# Substitutions in a minibinder designed against GldC

The starting design was a 94-residue minibinder that laid its β-strands against helices and loops of the Bacteroidota gliding motility protein GldC.

Target sequence: MKKNSKITIQVGLDEGNVPETITWQSDDSPNGDKPNEARGMLLSFFDGEALETLKIDLWTKEMKVEEMDRFMFQTLRALADTYYRATQNAQLATDMQRFVHYFGEQTEIIPKTQG

Starting design: NNLTFTKAYTFRATDKDSEGGSVYADVFVNANYDSNGEYTFSIYIAYKGADGEVEDKLLTIDAPSDSEDELYAAAEEALEEMGLDPDDFEIEEL

A model of the two together, with the target as the first chain:
């Protein structure tokens, strides 16, 4: 490794251990070294020895259902893209994007043409 | 494979001459910023034509930034890749 790149995540909890704040910062982000606020995060870690995925998911108590729909919609699109970039499986990546388009319509993130 | 930060943008391009906006394309742009400081747009476009049939395609476009101008330009390029003339469409970000 020629260098390390640091990603820092801090979760503020209230007195009942419910997430209240999420901030993150990265050495290499396009926004520089300034901390960013978030209302939700989804982390996935693949253990190569166990062949198992650990997820660390949370959202702050201010997160609304409509925001969760949008967060999930945008996350699913990015996952399809990541899968394509990693595997070059265009057929399956396109199938994933088709589902995400359907998700967007069902959650009304994508408006009806005659609405 | 490198460290990448992705933002998702969504556009609706509606054919100006279609009745009730019945001919349109949805353009999903993922703006990927890598650790070398470069942007790559991963695009999925789904076009619904006058016959109601949907055609879709994946594209990749290099870009200098994810500015509004670059994002709209990418949506126009996606329309061109479907054989469509961007001047026939009204493009809006959702």
């Amino acid at each position: 490794m020629k260098k390390n790149s640091k990603i820092t995540i801090q979760v503020g909890l209230d007195e009942g251990n419910v997430p209240e704040t999420i901030t993150w910062q990265s050495d290499d982000s396009p926004n520089g070294d300034k901390p960013n606020e978030a209302r939700g995060m989804l982390l996935s870690f693949f253990d190569g020895e166990a062949l198992e995925t650990l997820k660390i998911d949370l959202w702050t108590k201010e997160m609304k259902v409509e925001e969760m729909d949008r967060f999930m919609f945008q996350t699913l699109r990015a996952l399809a893209d990541t899968y394509y970039r990693a595997t070059q499986n265009a057929q399956l990546a396109t199938d994933m994007q088709r589902f995400v388009h359907y998700f967007g319509e069902q959650t009304e993130i994508i408006p009806k043409t005659q609405g | 494979n490198n460290l990448t930060f992705t933002k998702a943008y969504t556009f609706r391009a509606t054919d100006k001459d279609s009745e009730g906006g019945s001919v349109y394309a949805d353009v999903f742009v993922n703006a990927n910023y890598d650790s070398n400081g470069e942007y790559t747009f991963s695009i999925y476009i789904a076009y619904k034509g006058a016959d109601g049939e949907v055609e879709d395609k994946l594209l990749t476009i290099d870009a200098p930034s994810d500015s509004e101008d670059e994002l709209y330009a990418a949506a126009e390029e996606a329309l061109e890749e479907m054989g469509l003339d961007p001047d026939d469409f009204e493009i809006e970000e959702l």

The binder's first two strands met the target's helical residues F73, Q74, R77, D81 and H101, while its third and fourth reached target Q97 and R98. Binder L3, F5 and Y33 lay around the target loop at D28–P30, and binder R12, Y24 and L94 met the tail at P111–T113.

All structures and binding outcomes here were computed, and none came from an experiment. Each mutant was built on and compared with the baseline, the best design up to that point. Substitutions always refer to the binder.

## V29Q + Y44V

Binder V29, in strand 2, made a backbone hydrogen bond to target R77, and binder Y44, in strand 3, rested on target Q97. The mutant showed a large predicted loss and could not be placed reliably on the target. Removing the aromatic ring or replacing a strand-favoring valine could each have contributed.

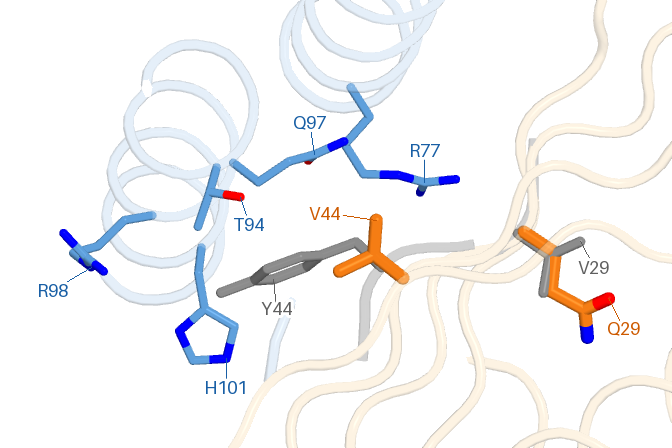
V29Q + Y44V near target R77, Q97 and H101, with old side chains in gray, new ones in orange and target residues in blue. The close-ups each come from a single predicted structure, whose polar contacts are dashed; only those that persist from model to model count as bonds in the text.

## N30D + N32H

In binder strand 2, N30 hydrogen-bonded to the backbone of target R77, and N32 to target D81. The pair gave a predicted gain and became the baseline. Binder D30 formed a salt bridge with target R77, and binder H32 lay against target D81 and R85. The charge pairing may have outweighed several lost hydrogen bonds and the new acid's closeness to target D81, although this mutant did not separate the substitutions.

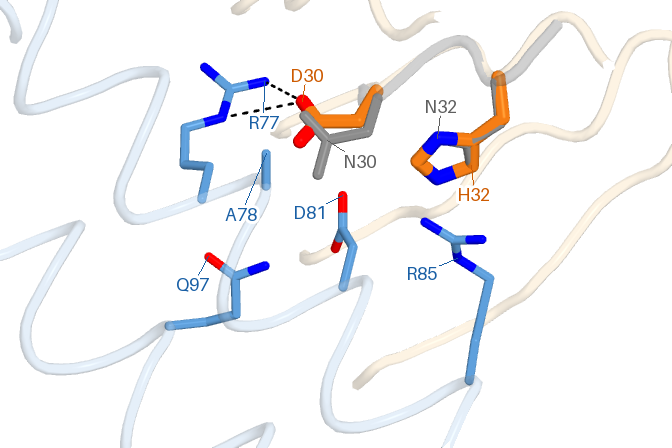
N30D + N32H beside target R77, D81 and R85.

## S22T + L58N

Binder loop residue S22 grazed target T113, while L58 in strand 4 sat against target A93 and T94. A predicted loss followed. Binder T22 held no lasting contact, and binder N58 hydrogen-bonded to target T94. That bond may have been a poor exchange for leucine's nonpolar packing, though S22T could also have mattered.

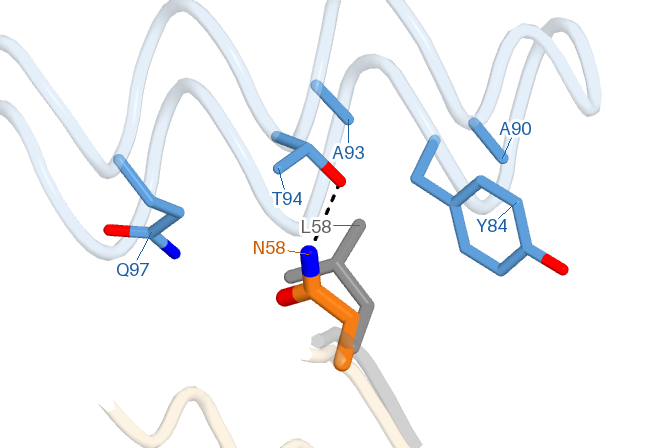
L58N among target Y84, A93 and T94.

## G20D + H32Y

Binder G20, in a loop, had no persistent contact, and binder H32 leaned on target D81 and R85. The result was a predicted gain, and both substitutions were carried forward. Binder Y32 kept the packing and added a hydrogen bond to target D81, whereas binder D20 only brushed target Q114. These contacts did not establish which substitution was responsible.

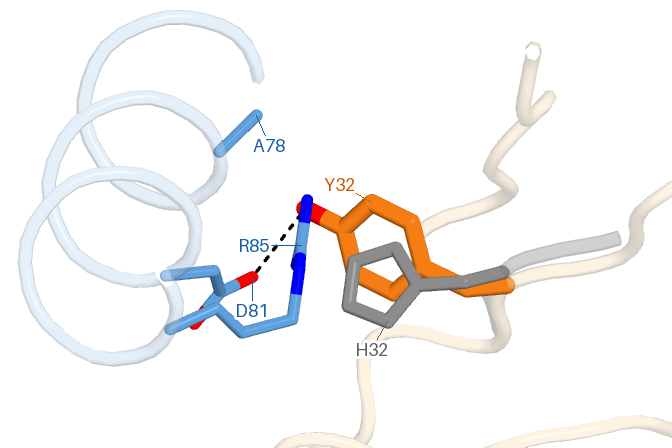
H32Y next to target D81 and R85.

## A8E + D26S

Binder A8, in strand 1, touched target Q74. In strand 2, binder D26 packed against and hydrogen-bonded to target H101, close to the like-charged target E105. Together the substitutions caused a large predicted loss. Yet binder E8 gained a salt bridge to target R77, and binder S26 kept both interactions with target H101, so the contacts offered no clear explanation.

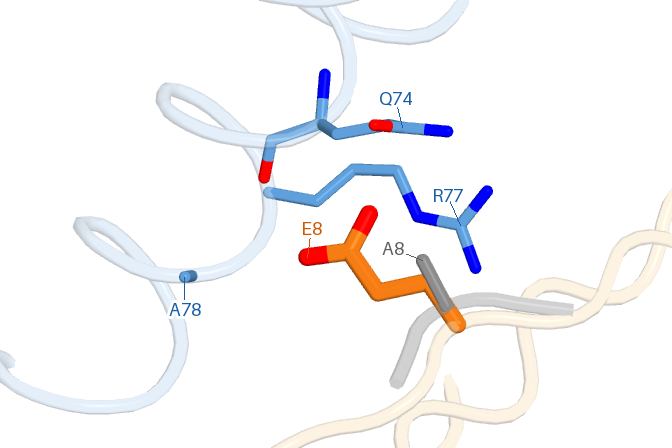
A8E with target Q74, R77 and A78.

## F28Q

Binder F28, in strand 2, nestled among target F73, R77, V100, H101 and I110. This single substitution produced a large predicted loss. Of those partners, glutamine retained only R77. The largely hydrophobic pocket probably needed a broad nonpolar side chain, which a flexible amide could not imitate.

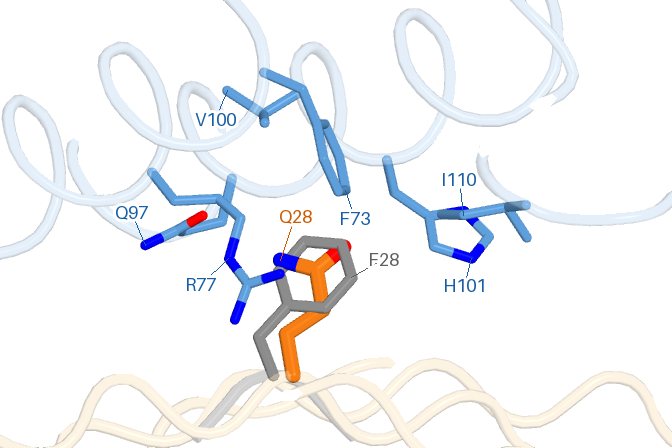
F28Q among target F73, R77, V100, H101 and I110.

## D20G + F28L

Binder D20, which skimmed target Q114, reverted to glycine, while leucine replaced binder F28 in the pocket around target F73. The predicted loss was large. Binder G20 still skimmed the same residue, but binder L28 reached only target F73 and R77, leaving V100, H101 and I110. Leucine was plausibly too small for the site, although the reversion may have shared the blame.

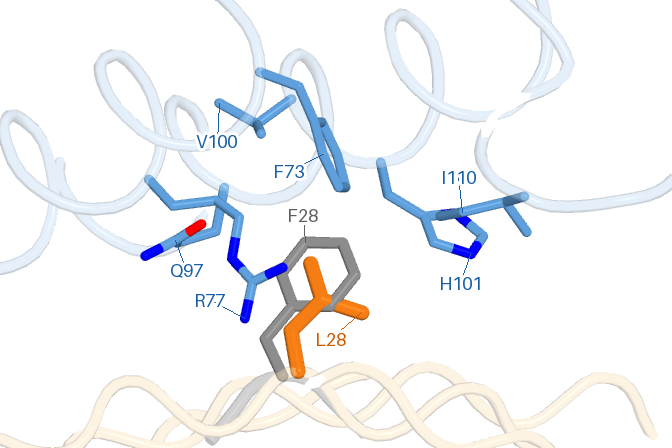
F28L with target F73, R77, V100, H101 and I110.

## D30K

Binder D30 lay against target R77 and D81 and formed a salt bridge with the arginine. Reversing its charge led to a large predicted loss, and no dependable binding arrangement emerged. Lysine probably replaced attraction to target R77 with repulsion, for which the nearby acidic D81 did not compensate.

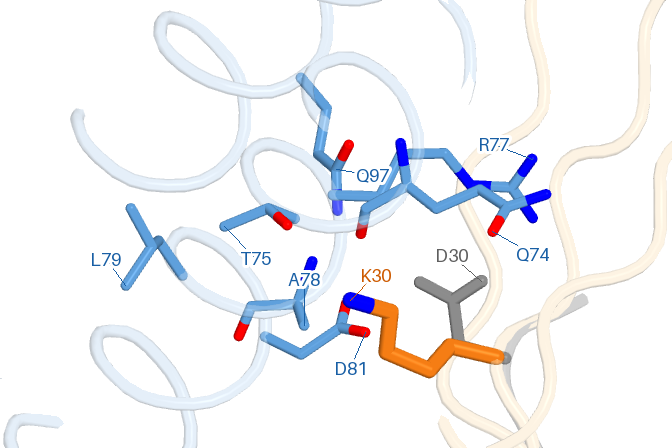
D30K laid onto the earlier design's pose, near target R77, A78 and D81.

## D26Q + Y44Q

Binder D26 hydrogen-bonded to target H101, and binder Y44 covered target Q97. With glutamine at both positions, the mutant suffered a large predicted loss. Its position on the target was too uncertain to assign contacts, and the effects of lengthening one side chain and removing the other's ring could not be separated.

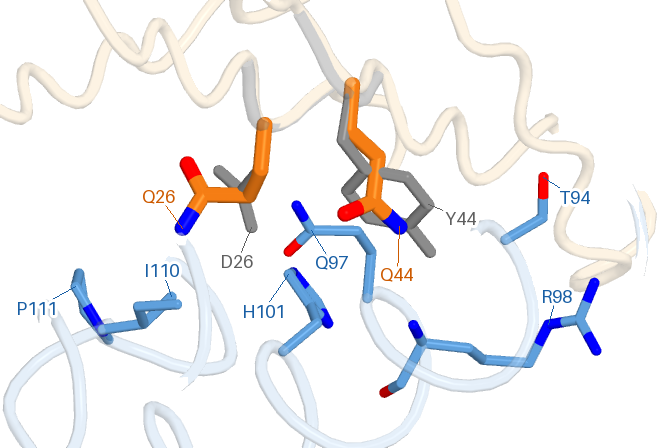
D26Q + Y44Q laid onto the earlier design's pose, near target Q97, R98 and H101.

## R12V

From strand 1, binder R12 hydrogen-bonded to the backbone of target P111. Valine brought a predicted loss. It made no sustained contact with the target, presumably because a short side chain without hydrogen-bond donors could not engage the tail's backbone.

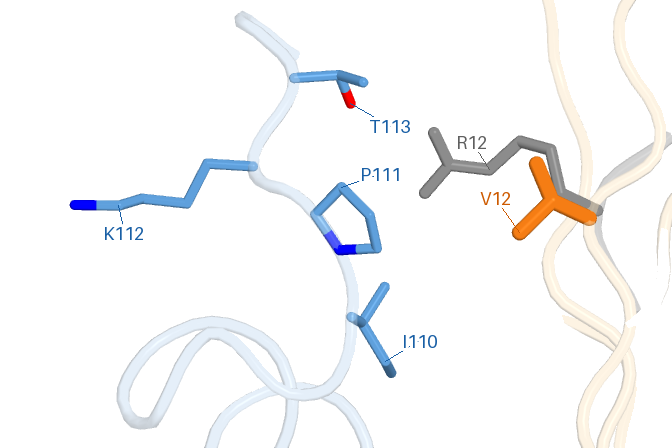
R12V beside target I110, P111 and K112.

## G21Q + D30E

Binder loop residue G21 had no regular partner in the baseline, while binder D30 touched target R77 and D81. This combination registered a large predicted loss. Binder Q21 made only glancing contact with target T113. Binder E30 preserved the salt bridge to target R77, but it and binder S42 no longer packed against target D81. The longer acid may have fitted poorly, or the loop may have needed glycine's flexibility.

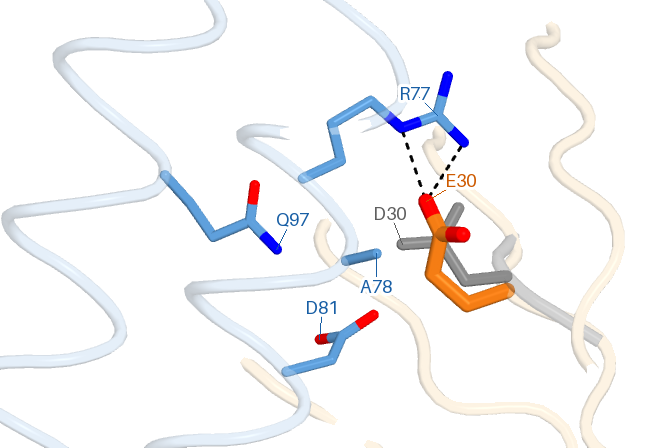
D30E near target R77 and D81.

## A8F

The methyl group of binder A8 contacted only target Q74. Phenylalanine yielded a predicted gain and joined the baseline. Its ring spread across target Q74, R77 and A78, probably burying helix surface that alanine had left exposed. Even polar residues such as glutamine and arginine offer methylene groups for a ring to cover.

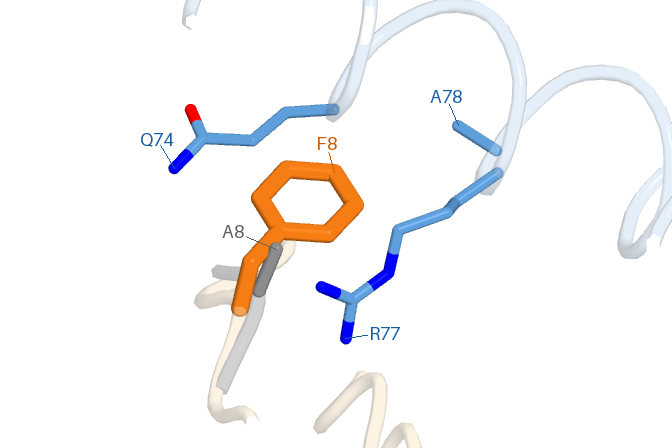
A8F against target Q74, R77 and A78.

## Y32A

Binder Y32 hydrogen-bonded to target D81 and packed against both D81 and R85. Predicted binding was essentially unchanged with alanine, and the baseline kept tyrosine. Binder A32 had no stable contact, suggesting that the tyrosine's interactions added little in this background. This also cautioned against crediting them for the earlier G20D + H32Y gain.

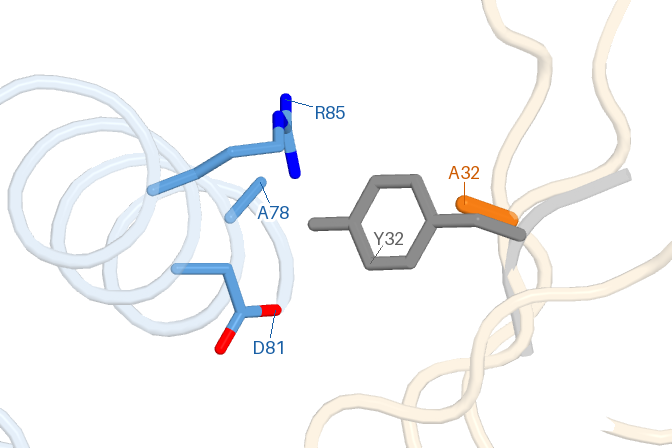
Y32A beside target D81 and R85.

## S35F

Binder S35, in a loop, lightly touched target D28. There was no appreciable predicted gain or loss, and serine was retained. The new ring found no consistent partner, so the position probably lay too far toward the edge for extra bulk to matter.

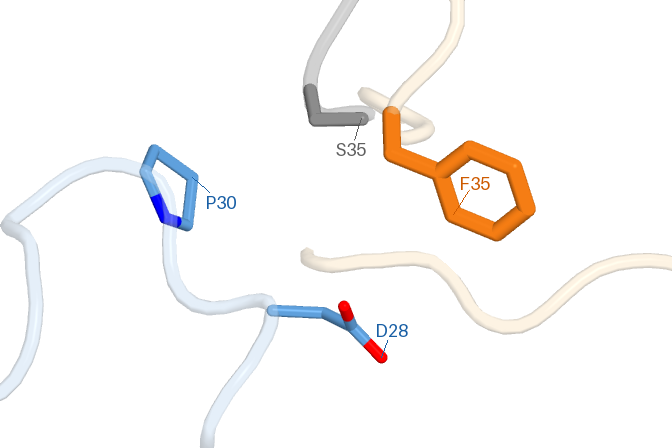
S35F near target D28 and P30.

## F8Q + D30E

Binder F8 covered target Q74, R77 and A78, and binder D30 paired with target R77. Replacing both resulted in a large predicted loss. Binder Q8 hydrogen-bonded to the backbone of target Q74 but gave up A78. Binder E30 lay on target A78 and D81, this time without the salt bridge. Either the reduced nonpolar cover or the missing charge pair could have been costly.

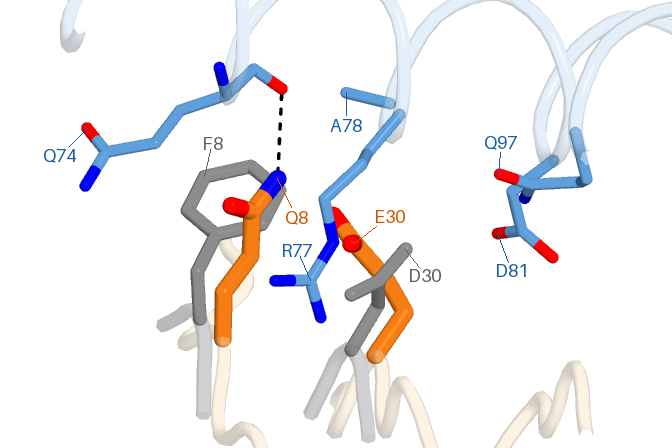
F8Q + D30E around target Q74, R77, A78 and D81.

## D30N

Binder D30, bridged to target R77 and close to target D81, was returned to the starting asparagine. The reversion came with a predicted loss. Binder N30 hydrogen-bonded to both residues, including the arginine's backbone, but could form no salt bridge. Because the two side chains are similar in size, the comparison pointed to the negative charge as aspartate's advantage.

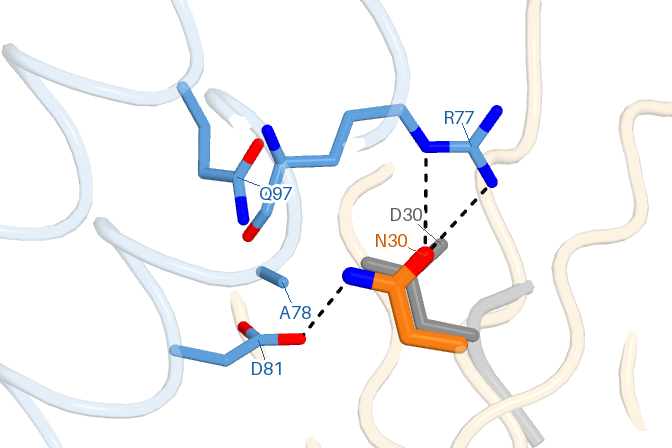
D30N with target R77 and D81.

## D30Y + L94K

Binder D30 supplied the salt bridge to target R77, and the binder's last residue, L94, rested on target P111. A large predicted loss resulted, with no trustworthy model of the complex. Losing the acid was a plausible cause given the single substitutions at this position, but tyrosine's bulk or the new lysine could have added to it.

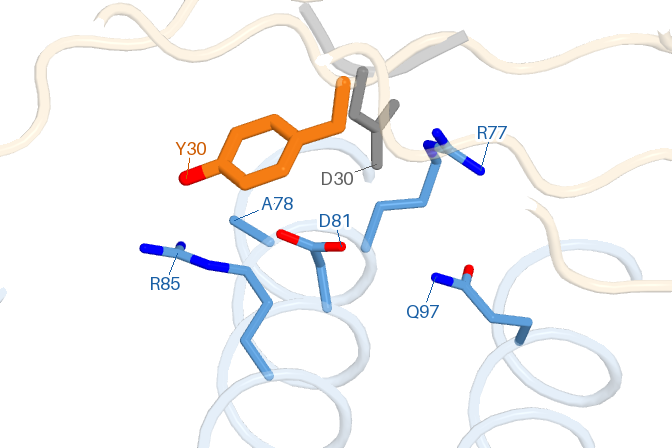
D30Y near target R77, D81 and R85.

## R12Y + Y44F

Binder R12 hydrogen-bonded to the backbone of target P111, and binder Y44 lay on target Q97. The outcome was a predicted loss. Binder Y12 packed against target K112 without the hydrogen bond, while binder F44 extended its contacts to target R98 and H101. The missing bond may have mattered, as with R12V, but the effect of Y44F alone remained unknown.

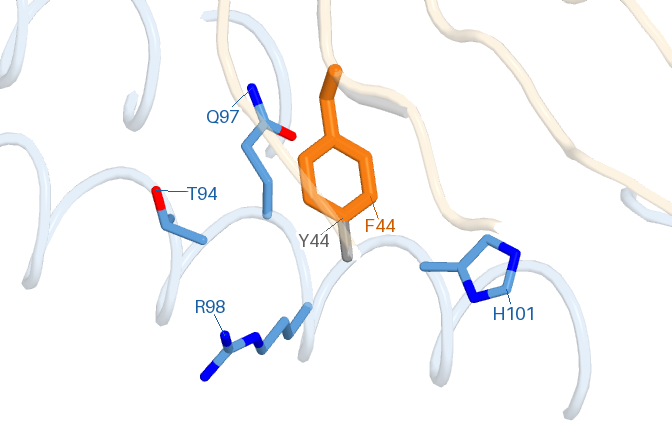
Y44F beside target Q97, R98 and H101.

## The final design and the target's preferences

The best design carried A8F + G20D + N30D + N32Y. It showed a large predicted gain over the start, and its interface was modelled with confidence.

Final design: NNLTFTKFYTFRATDKDSEDGSVYADVFVDAYYDSNGEYTFSIYIAYKGADGEVEDKLLTIDAPSDSEDELYAAAEEALEEMGLDPDDFEIEEL

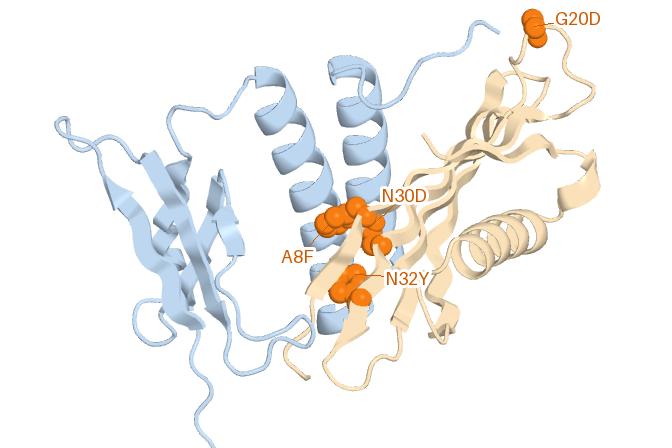
The final complex, with the target in pale blue, the binder in pale orange and side chains that differ from the start as orange spheres.

The predictions favored a binder that surrounded target R77 with complementary side chains. Phenylalanine at binder position 28 filled the pocket formed with target F73, V100, H101 and I110, and another at position 8 covered target Q74, R77 and A78. Aspartate at binder position 30 supplied a short acidic partner for the arginine. Farther out, arginine at binder position 12 was favored for reaching the backbone of target P111.

Binder D26, Y44 and L58 appeared worth keeping, although they were changed only in pairs, while binder positions 32 and 35 tolerated the single substitutions tried. The predictions argued against a smaller or polar residue at binder position 28, a neutral or positive one at 30, and a short nonpolar one at 12. Glutamate at 30 appeared only in double mutants, both with large predicted losses. New hydrogen bonds or salt bridges did not by themselves ensure better predicted binding.